Designing a minibinder against a DUF2218 domain protein

The binder covers a largely helical face of its target, a DUF2218 domain-containing protein from Pseudomonadales. Histidines, phenylalanines and other greasy side chains line this surface, with positively charged lysines and arginines around them. The binder is a helical protein of 84 residues. All structures and binding outcomes described here come from computation, and none has been measured.

Target sequence: MLKAIANVETASPSINMKKLLRHFSHKIEVQFDDHIGSASFPFGDAYLEAGESVLAIHVKADDEESMTRLQAVIADHLVRFASKETLTIQWESVTP

Starting binder sequence: PSAFERFAGLTREELLDLLKNEEKTEEQKEELKKLKKEYFAYLKKDKEFLAELSAEVASEEEKAAYYEIYFEAFLDMLVDIAPQ

A script chooses the swaps, all of which are in the binder. Each mutant is made from the best design so far and compared with it.

1. D46→H comes out far behind in the prediction. Binder D46 sits in a loop and only grazes the target's R22, yet the mutant cannot be placed reliably on the target. Losing a negative charge near an arginine may matter, as may a change in the loop's shape, but so faint a contact does not explain the size of the drop.

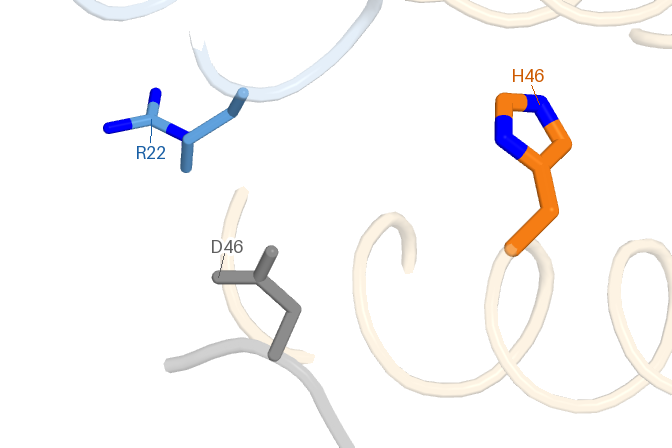
D46→H beside target R22, with the mutant laid onto the earlier design's pose, the old side chain in gray, the new one in orange and the target's residue in blue. These views use one predicted model apiece and draw its polar contacts as dashes; the discussion ignores those that don't recur across predictions.

2. F74→Y comes out level in the prediction. Either ring, on binder helix 5, rests against the target's H26. In the mutant, binder Y39 also hydrogen-bonds to that histidine and binder M77 leans on it. The site appears to have room for a hydroxyl, but the added contacts bring no advantage, and F74 stays.

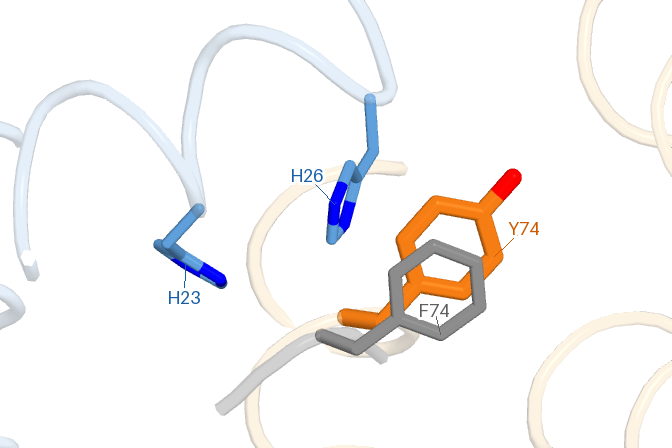
F74→Y with target H23 and H26.

3. With Y39→P + M77→K, the prediction puts the mutant far behind. Before the swaps, Y39 on binder helix 3 lies against target H26, and M77 on helix 5 nestles among target H23, F24 and K27. Afterwards there is no trustworthy model of the complex. Proline removes the ring and can disrupt a helix, while lysine brings a positive charge to a partly greasy site beside another lysine. Either could be responsible.

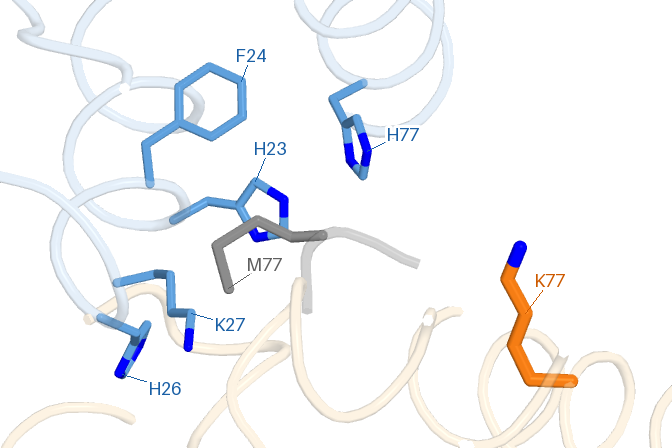
M77→K laid onto the earlier design's pose, among target H23, F24, H26, K27 and H77.

4. A8→I + D80→S leaves the prediction about where it was. Isoleucine on binder helix 1 keeps alanine's backbone hydrogen bond to target K27. On helix 5, serine keeps D80's backbone bond to target R69 and its contact with V73, but loses the hydrogen bond to H77. Elsewhere, binder A73 gains backbone bonds to target H23 and H77, and binder F4 settles against H26. Gains and losses may cancel, and neither swap is kept.

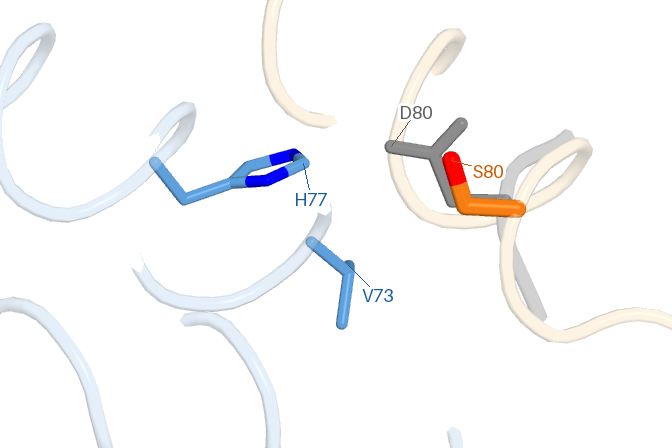
D80→S with target V73 and H77.

5. For F4→L + Y66→Q, the predicted result is a tie. F4, on binder helix 1, only brushes target H26, and leucine finds no lasting contact. Y66, on helix 5, is marginally in touch with target K19, and glutamine is just as marginal at S83. Binder E48 also slips off target R22. Neither ring seems to contribute much in this design, which remains the best so far.

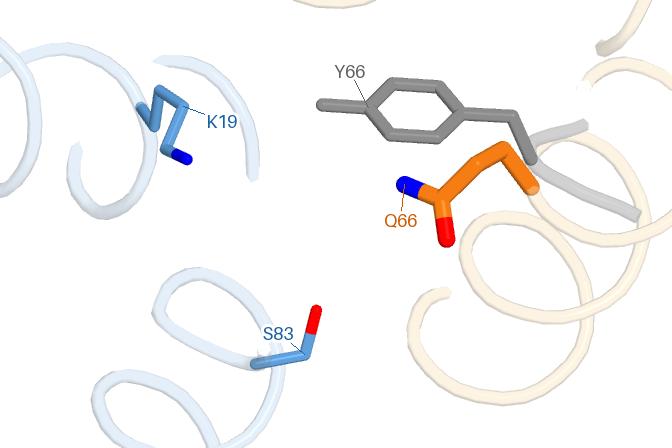
Y66→Q with target K19 and S83.

6. Y70→H + M77→W comes out behind in the prediction. Histidine on binder helix 5 still meets target F81, as tyrosine did. Tryptophan keeps methionine's partners, target H23, F24 and K27, and also reaches I28, F41 and V73, while binder I81 shifts from target F41 to F43. Touching more of the target is no guarantee of a better fit. The bulky indole may crowd its neighbours, or the smaller, more polar histidine may cover F81 less well.

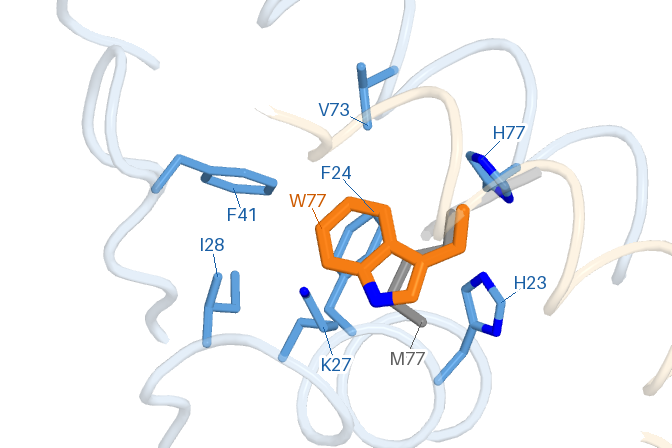
M77→W among target H23, F24, K27, I28, F41, V73 and H77.

7. The prediction places D76→Q + I81→Q far behind. On binder helix 5, D76 forms a salt bridge with target R80, and I81 fits against target K27, I28, F41 and P42. With both replaced, the binder's position becomes uncertain. Glutamine cancels the charge at one site and puts a polar amide into a hydrophobic patch at the other, and this mutant cannot separate the two effects.

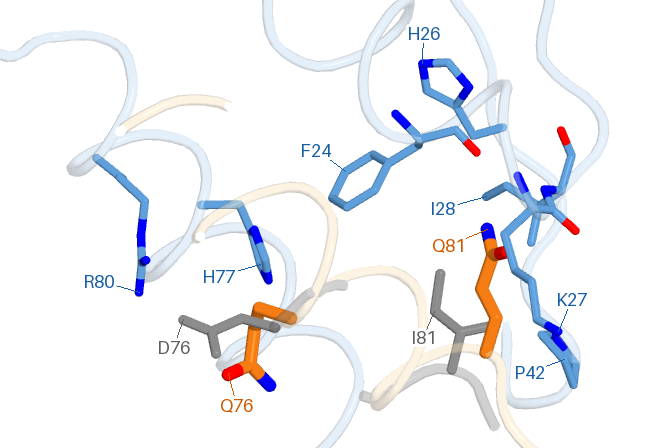
D76→Q + I81→Q laid onto the earlier design's pose, with target F24, H26, K27, I28, P42, H77 and R80.

8. A73→S on its own comes out behind in the prediction. Binder A73, on helix 5, tucks against target R80 and F81. Serine keeps those contacts and adds a hydrogen bond to R80. Meanwhile binder F4 gains contact with target H26 and binder E48 loses contact with R22. A likely reading is that alanine already suits this close fit: a hydroxyl must shed water to enter, and serine is also less favorable in a helix.

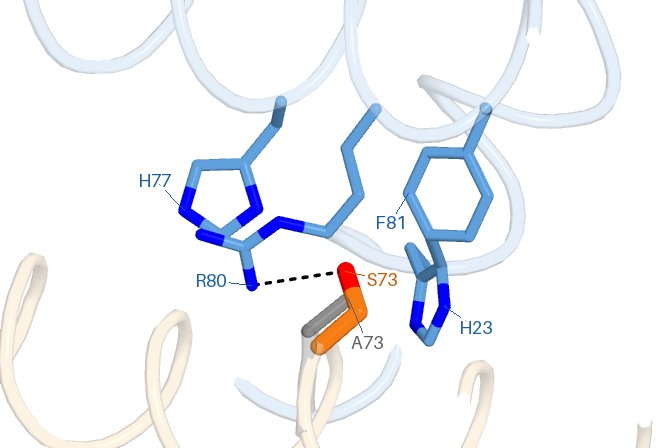
A73→S with target H23, H77, R80 and F81.

9. E72→D makes no real difference to the prediction. Both acids, on binder helix 5, are barely within reach of target R80. Shortening a peripheral side chain while keeping its charge would be expected to matter little, and E72 is retained.

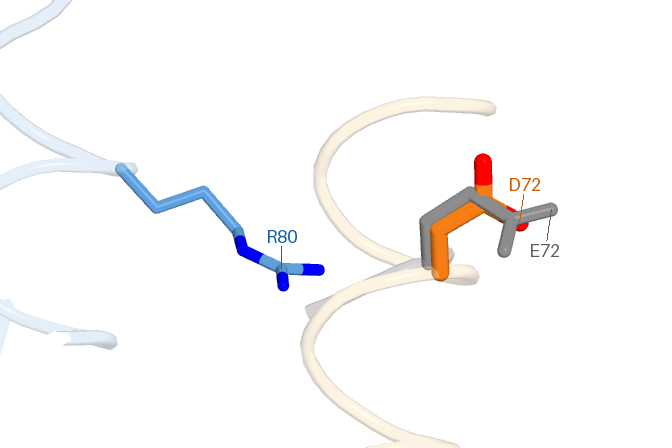
E72→D near target R80.

10. P1→Q + A8→L comes out ahead in the prediction and becomes the best design so far. The binder's first residue has no consistent contact with the target as either proline or glutamine. On helix 1, leucine preserves the backbone hydrogen bond to target K27 and now also lies against that residue. A lysine's long hydrocarbon stem is a reasonable partner for leucine, but the swaps arrive together, so neither can claim the gain. Both are carried forward.

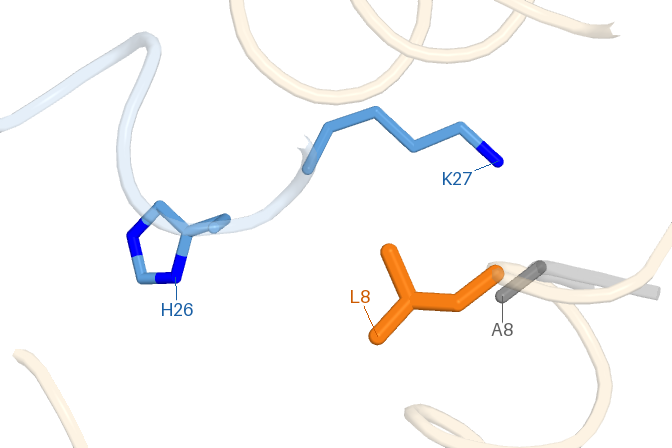
A8→L with target H26 and K27.

11. Y70→K + A73→M falls behind in the prediction. Binder Y70 rests on target F81, whereas lysine hardly reaches it. Methionine touches target R80 and F81, as alanine did. The salt bridge from binder E52 to target K19 disappears, along with the contact between binder D80 and target V73. Trading a ring for a positive charge on this basic surface could be costly, and the longer methionine might also nudge helix 5 out of place.

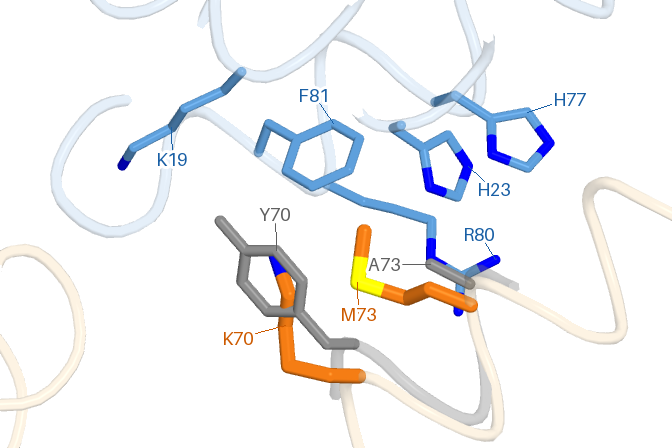
Y70→K + A73→M with target K19, H23, H77, R80 and F81.

12. P83→L finishes even with the best design so far in the prediction. In the binder's tail, proline skims target K27, while leucine makes a fuller contact with P42. A salt bridge between binder D46 and target R22, present in the best design so far, is absent from the mutant. The hydrophobic contact at the edge yields no net benefit, so proline stays.

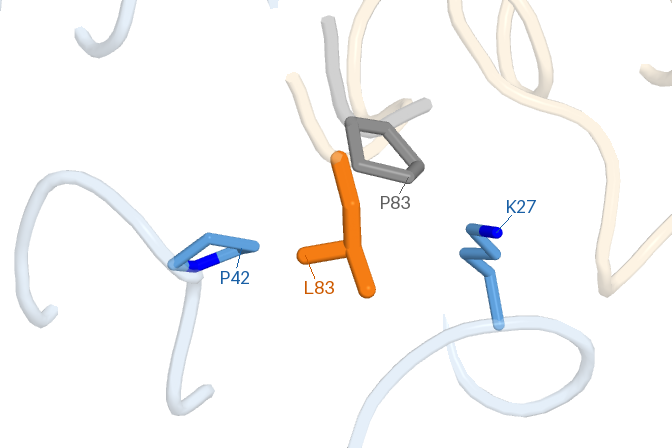
P83→L with target K27 and P42.

13. L8→K + E52→K comes out far behind in the prediction. Lysine at binder position 8 keeps both the backbone bond and the side-chain contact with target K27. On helix 4, however, E52's salt bridge to target K19 gives way to two positive charges close together, although K52 does hydrogen-bond to the backbone of target F81. That charge reversal is the more obvious suspect, but K8 also adds a positive charge beside a lysine and may share the blame.

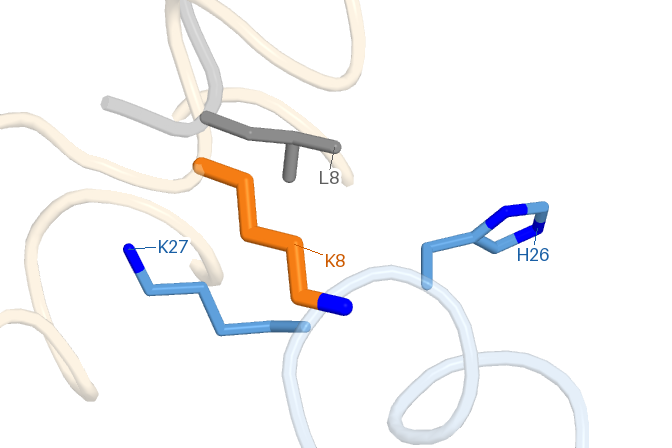
L8→K with target H26 and K27.

14. With L8→S, the prediction is essentially unchanged. Serine scarcely meets target K27, giving up leucine's backbone bond and side-chain contact, and binder I81 loses a contact with target F24. Leucine's hold on K27 therefore seems dispensable, which cautions against crediting it with the gain in mutant 10. L8 remains in the best design so far.

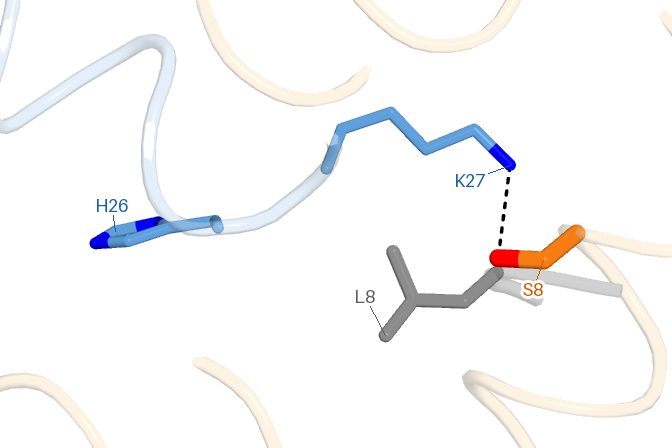
L8→S with target H26 and K27.

15. D76→T also draws level in the prediction and is not adopted. Threonine replaces the salt bridge to target R80 with a hydrogen bond, stays against that arginine and reaches target H77. Binder D80 now lies close to the like charge of the target's own D76, binder L8 no longer leans on K27, and binder E56 loses its bridge to K84. A negative charge at binder position 76 appears optional. This shifts suspicion in mutant 7 toward I81→Q, though glutamine need not behave like threonine.

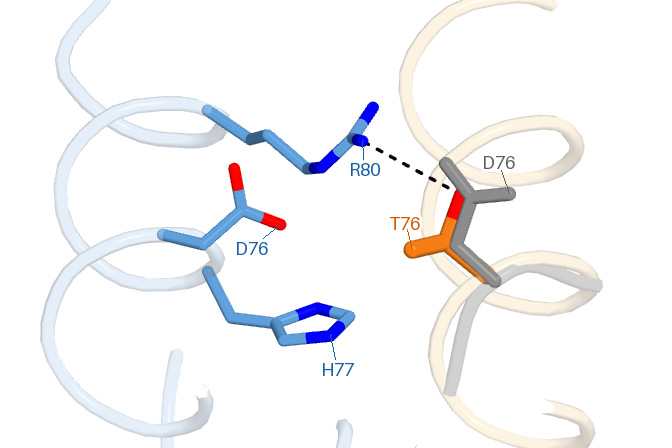
Binder D76→T with the target's D76, H77 and R80.

16. F4→Y comes out far ahead in the prediction and takes over as the best design so far. Phenylalanine on binder helix 1 only grazes target H26, whereas tyrosine hydrogen-bonds to it. Binder I81 also exchanges a contact with target F24 for one with F43. The swap adds just a hydroxyl, which plausibly turns a loosely placed ring into an anchor. That would also explain why replacing phenylalanine with leucine in mutant 5 seems harmless, since neither can make this bond. Placement appears to matter, because a new bond to H26 from Y39 brings no gain in mutant 2.

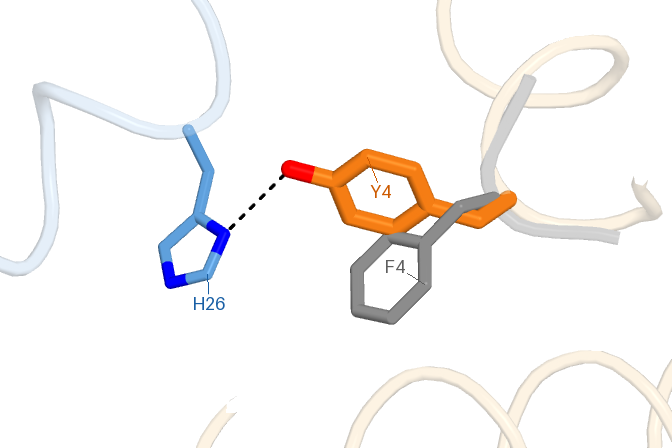
F4→Y with target H26.

17. Y39→K + E56→Q lands far behind in the prediction. In the best design so far, binder Y39 lies against target H26, while E56 on helix 4 forms salt bridges with target K19 and K84 and a backbone hydrogen bond to K84. The mutant has no dependable modelled position. Both swaps make the binder more positive opposite a basic surface, and one also removes a ring from H26. Their separate costs are unknown.

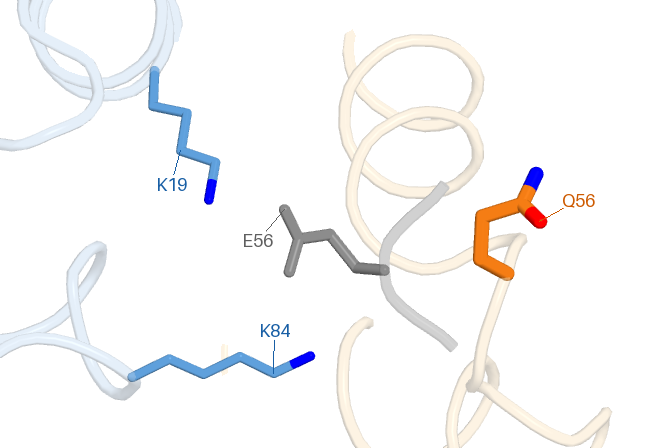
E56→Q laid onto the earlier design's pose, with target K19 and K84.

18. D76→T + M77→H comes out far behind in the prediction. Binder D76 pairs with target R80 and binder M77 sits among target H23, F24 and K27, but the mutant yields no reliable complex to compare. Since D76→T alone is tolerated in mutant 15, before Y4 is introduced, M77→H is the likelier cause. A rigid, polar ring may be unable to follow the contours that flexible methionine fills.

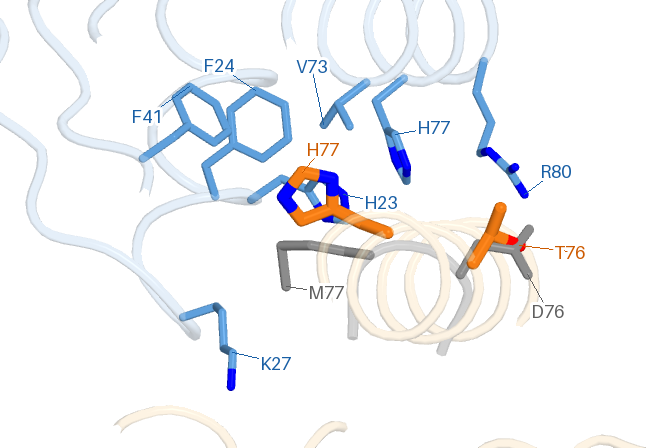
D76→T + M77→H laid onto the earlier design's pose, with target H23, F24, K27, F41, V73, H77 and R80.

The best design overall is mutant 16, carrying P1→Q + F4→Y + A8→L. It comes out far ahead of the starting binder in the prediction, and its interface is modelled with confidence.

Final binder sequence: QSAYERFLGLTREELLDLLKNEEKTEEQKEELKKLKKEYFAYLKKDKEFLAELSAEVASEEEKAAYYEIYFEAFLDMLVDIAPQ

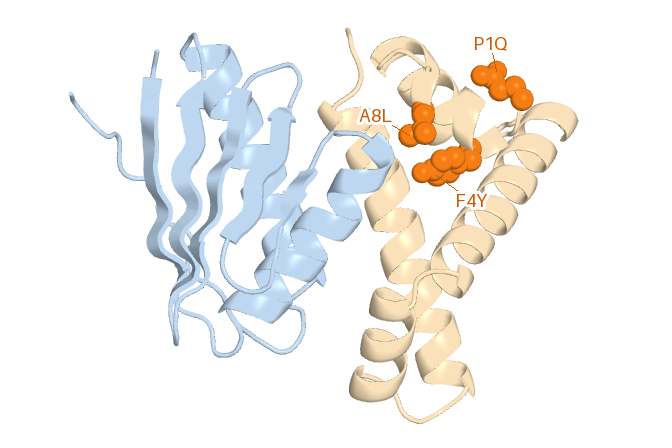
The whole final complex, with the target in pale blue, the binder in pale orange and the side chains that differ from the start as orange spheres.

For this target, the predictions favor a binder that surrounds H26 with aromatic rings. Binder Y39, Y42 and F74 lie against it, and a tyrosine at position 4 adds a hydrogen bond, the clearest gain from a single swap. Position 74 accepts phenylalanine or tyrosine, while both mutants that replace Y39, each with a second swap, fall far behind.

Along binder helix 5, the predictions favor nonpolar side chains of the right size: flexible M77 against target H23, F24 and K27, I81 against the patch around I28 and F41, small A73 against R80 and F81, and the ring of Y70 on F81. Apart from A73→S, this evidence comes from paired swaps. Acids suit the target's basic rim, especially binder E52 and E56 opposite K19 and K84, and D46 near R22 is best left in place. There appears to be more freedom at binder positions 8, 66, 72, 76, 80 and 83.

The predictions argue against adding positive charge at the interface, putting charged, polar or bulkier residues into the close-fitting sites on helix 5, and assuming that an extra contact will improve a design.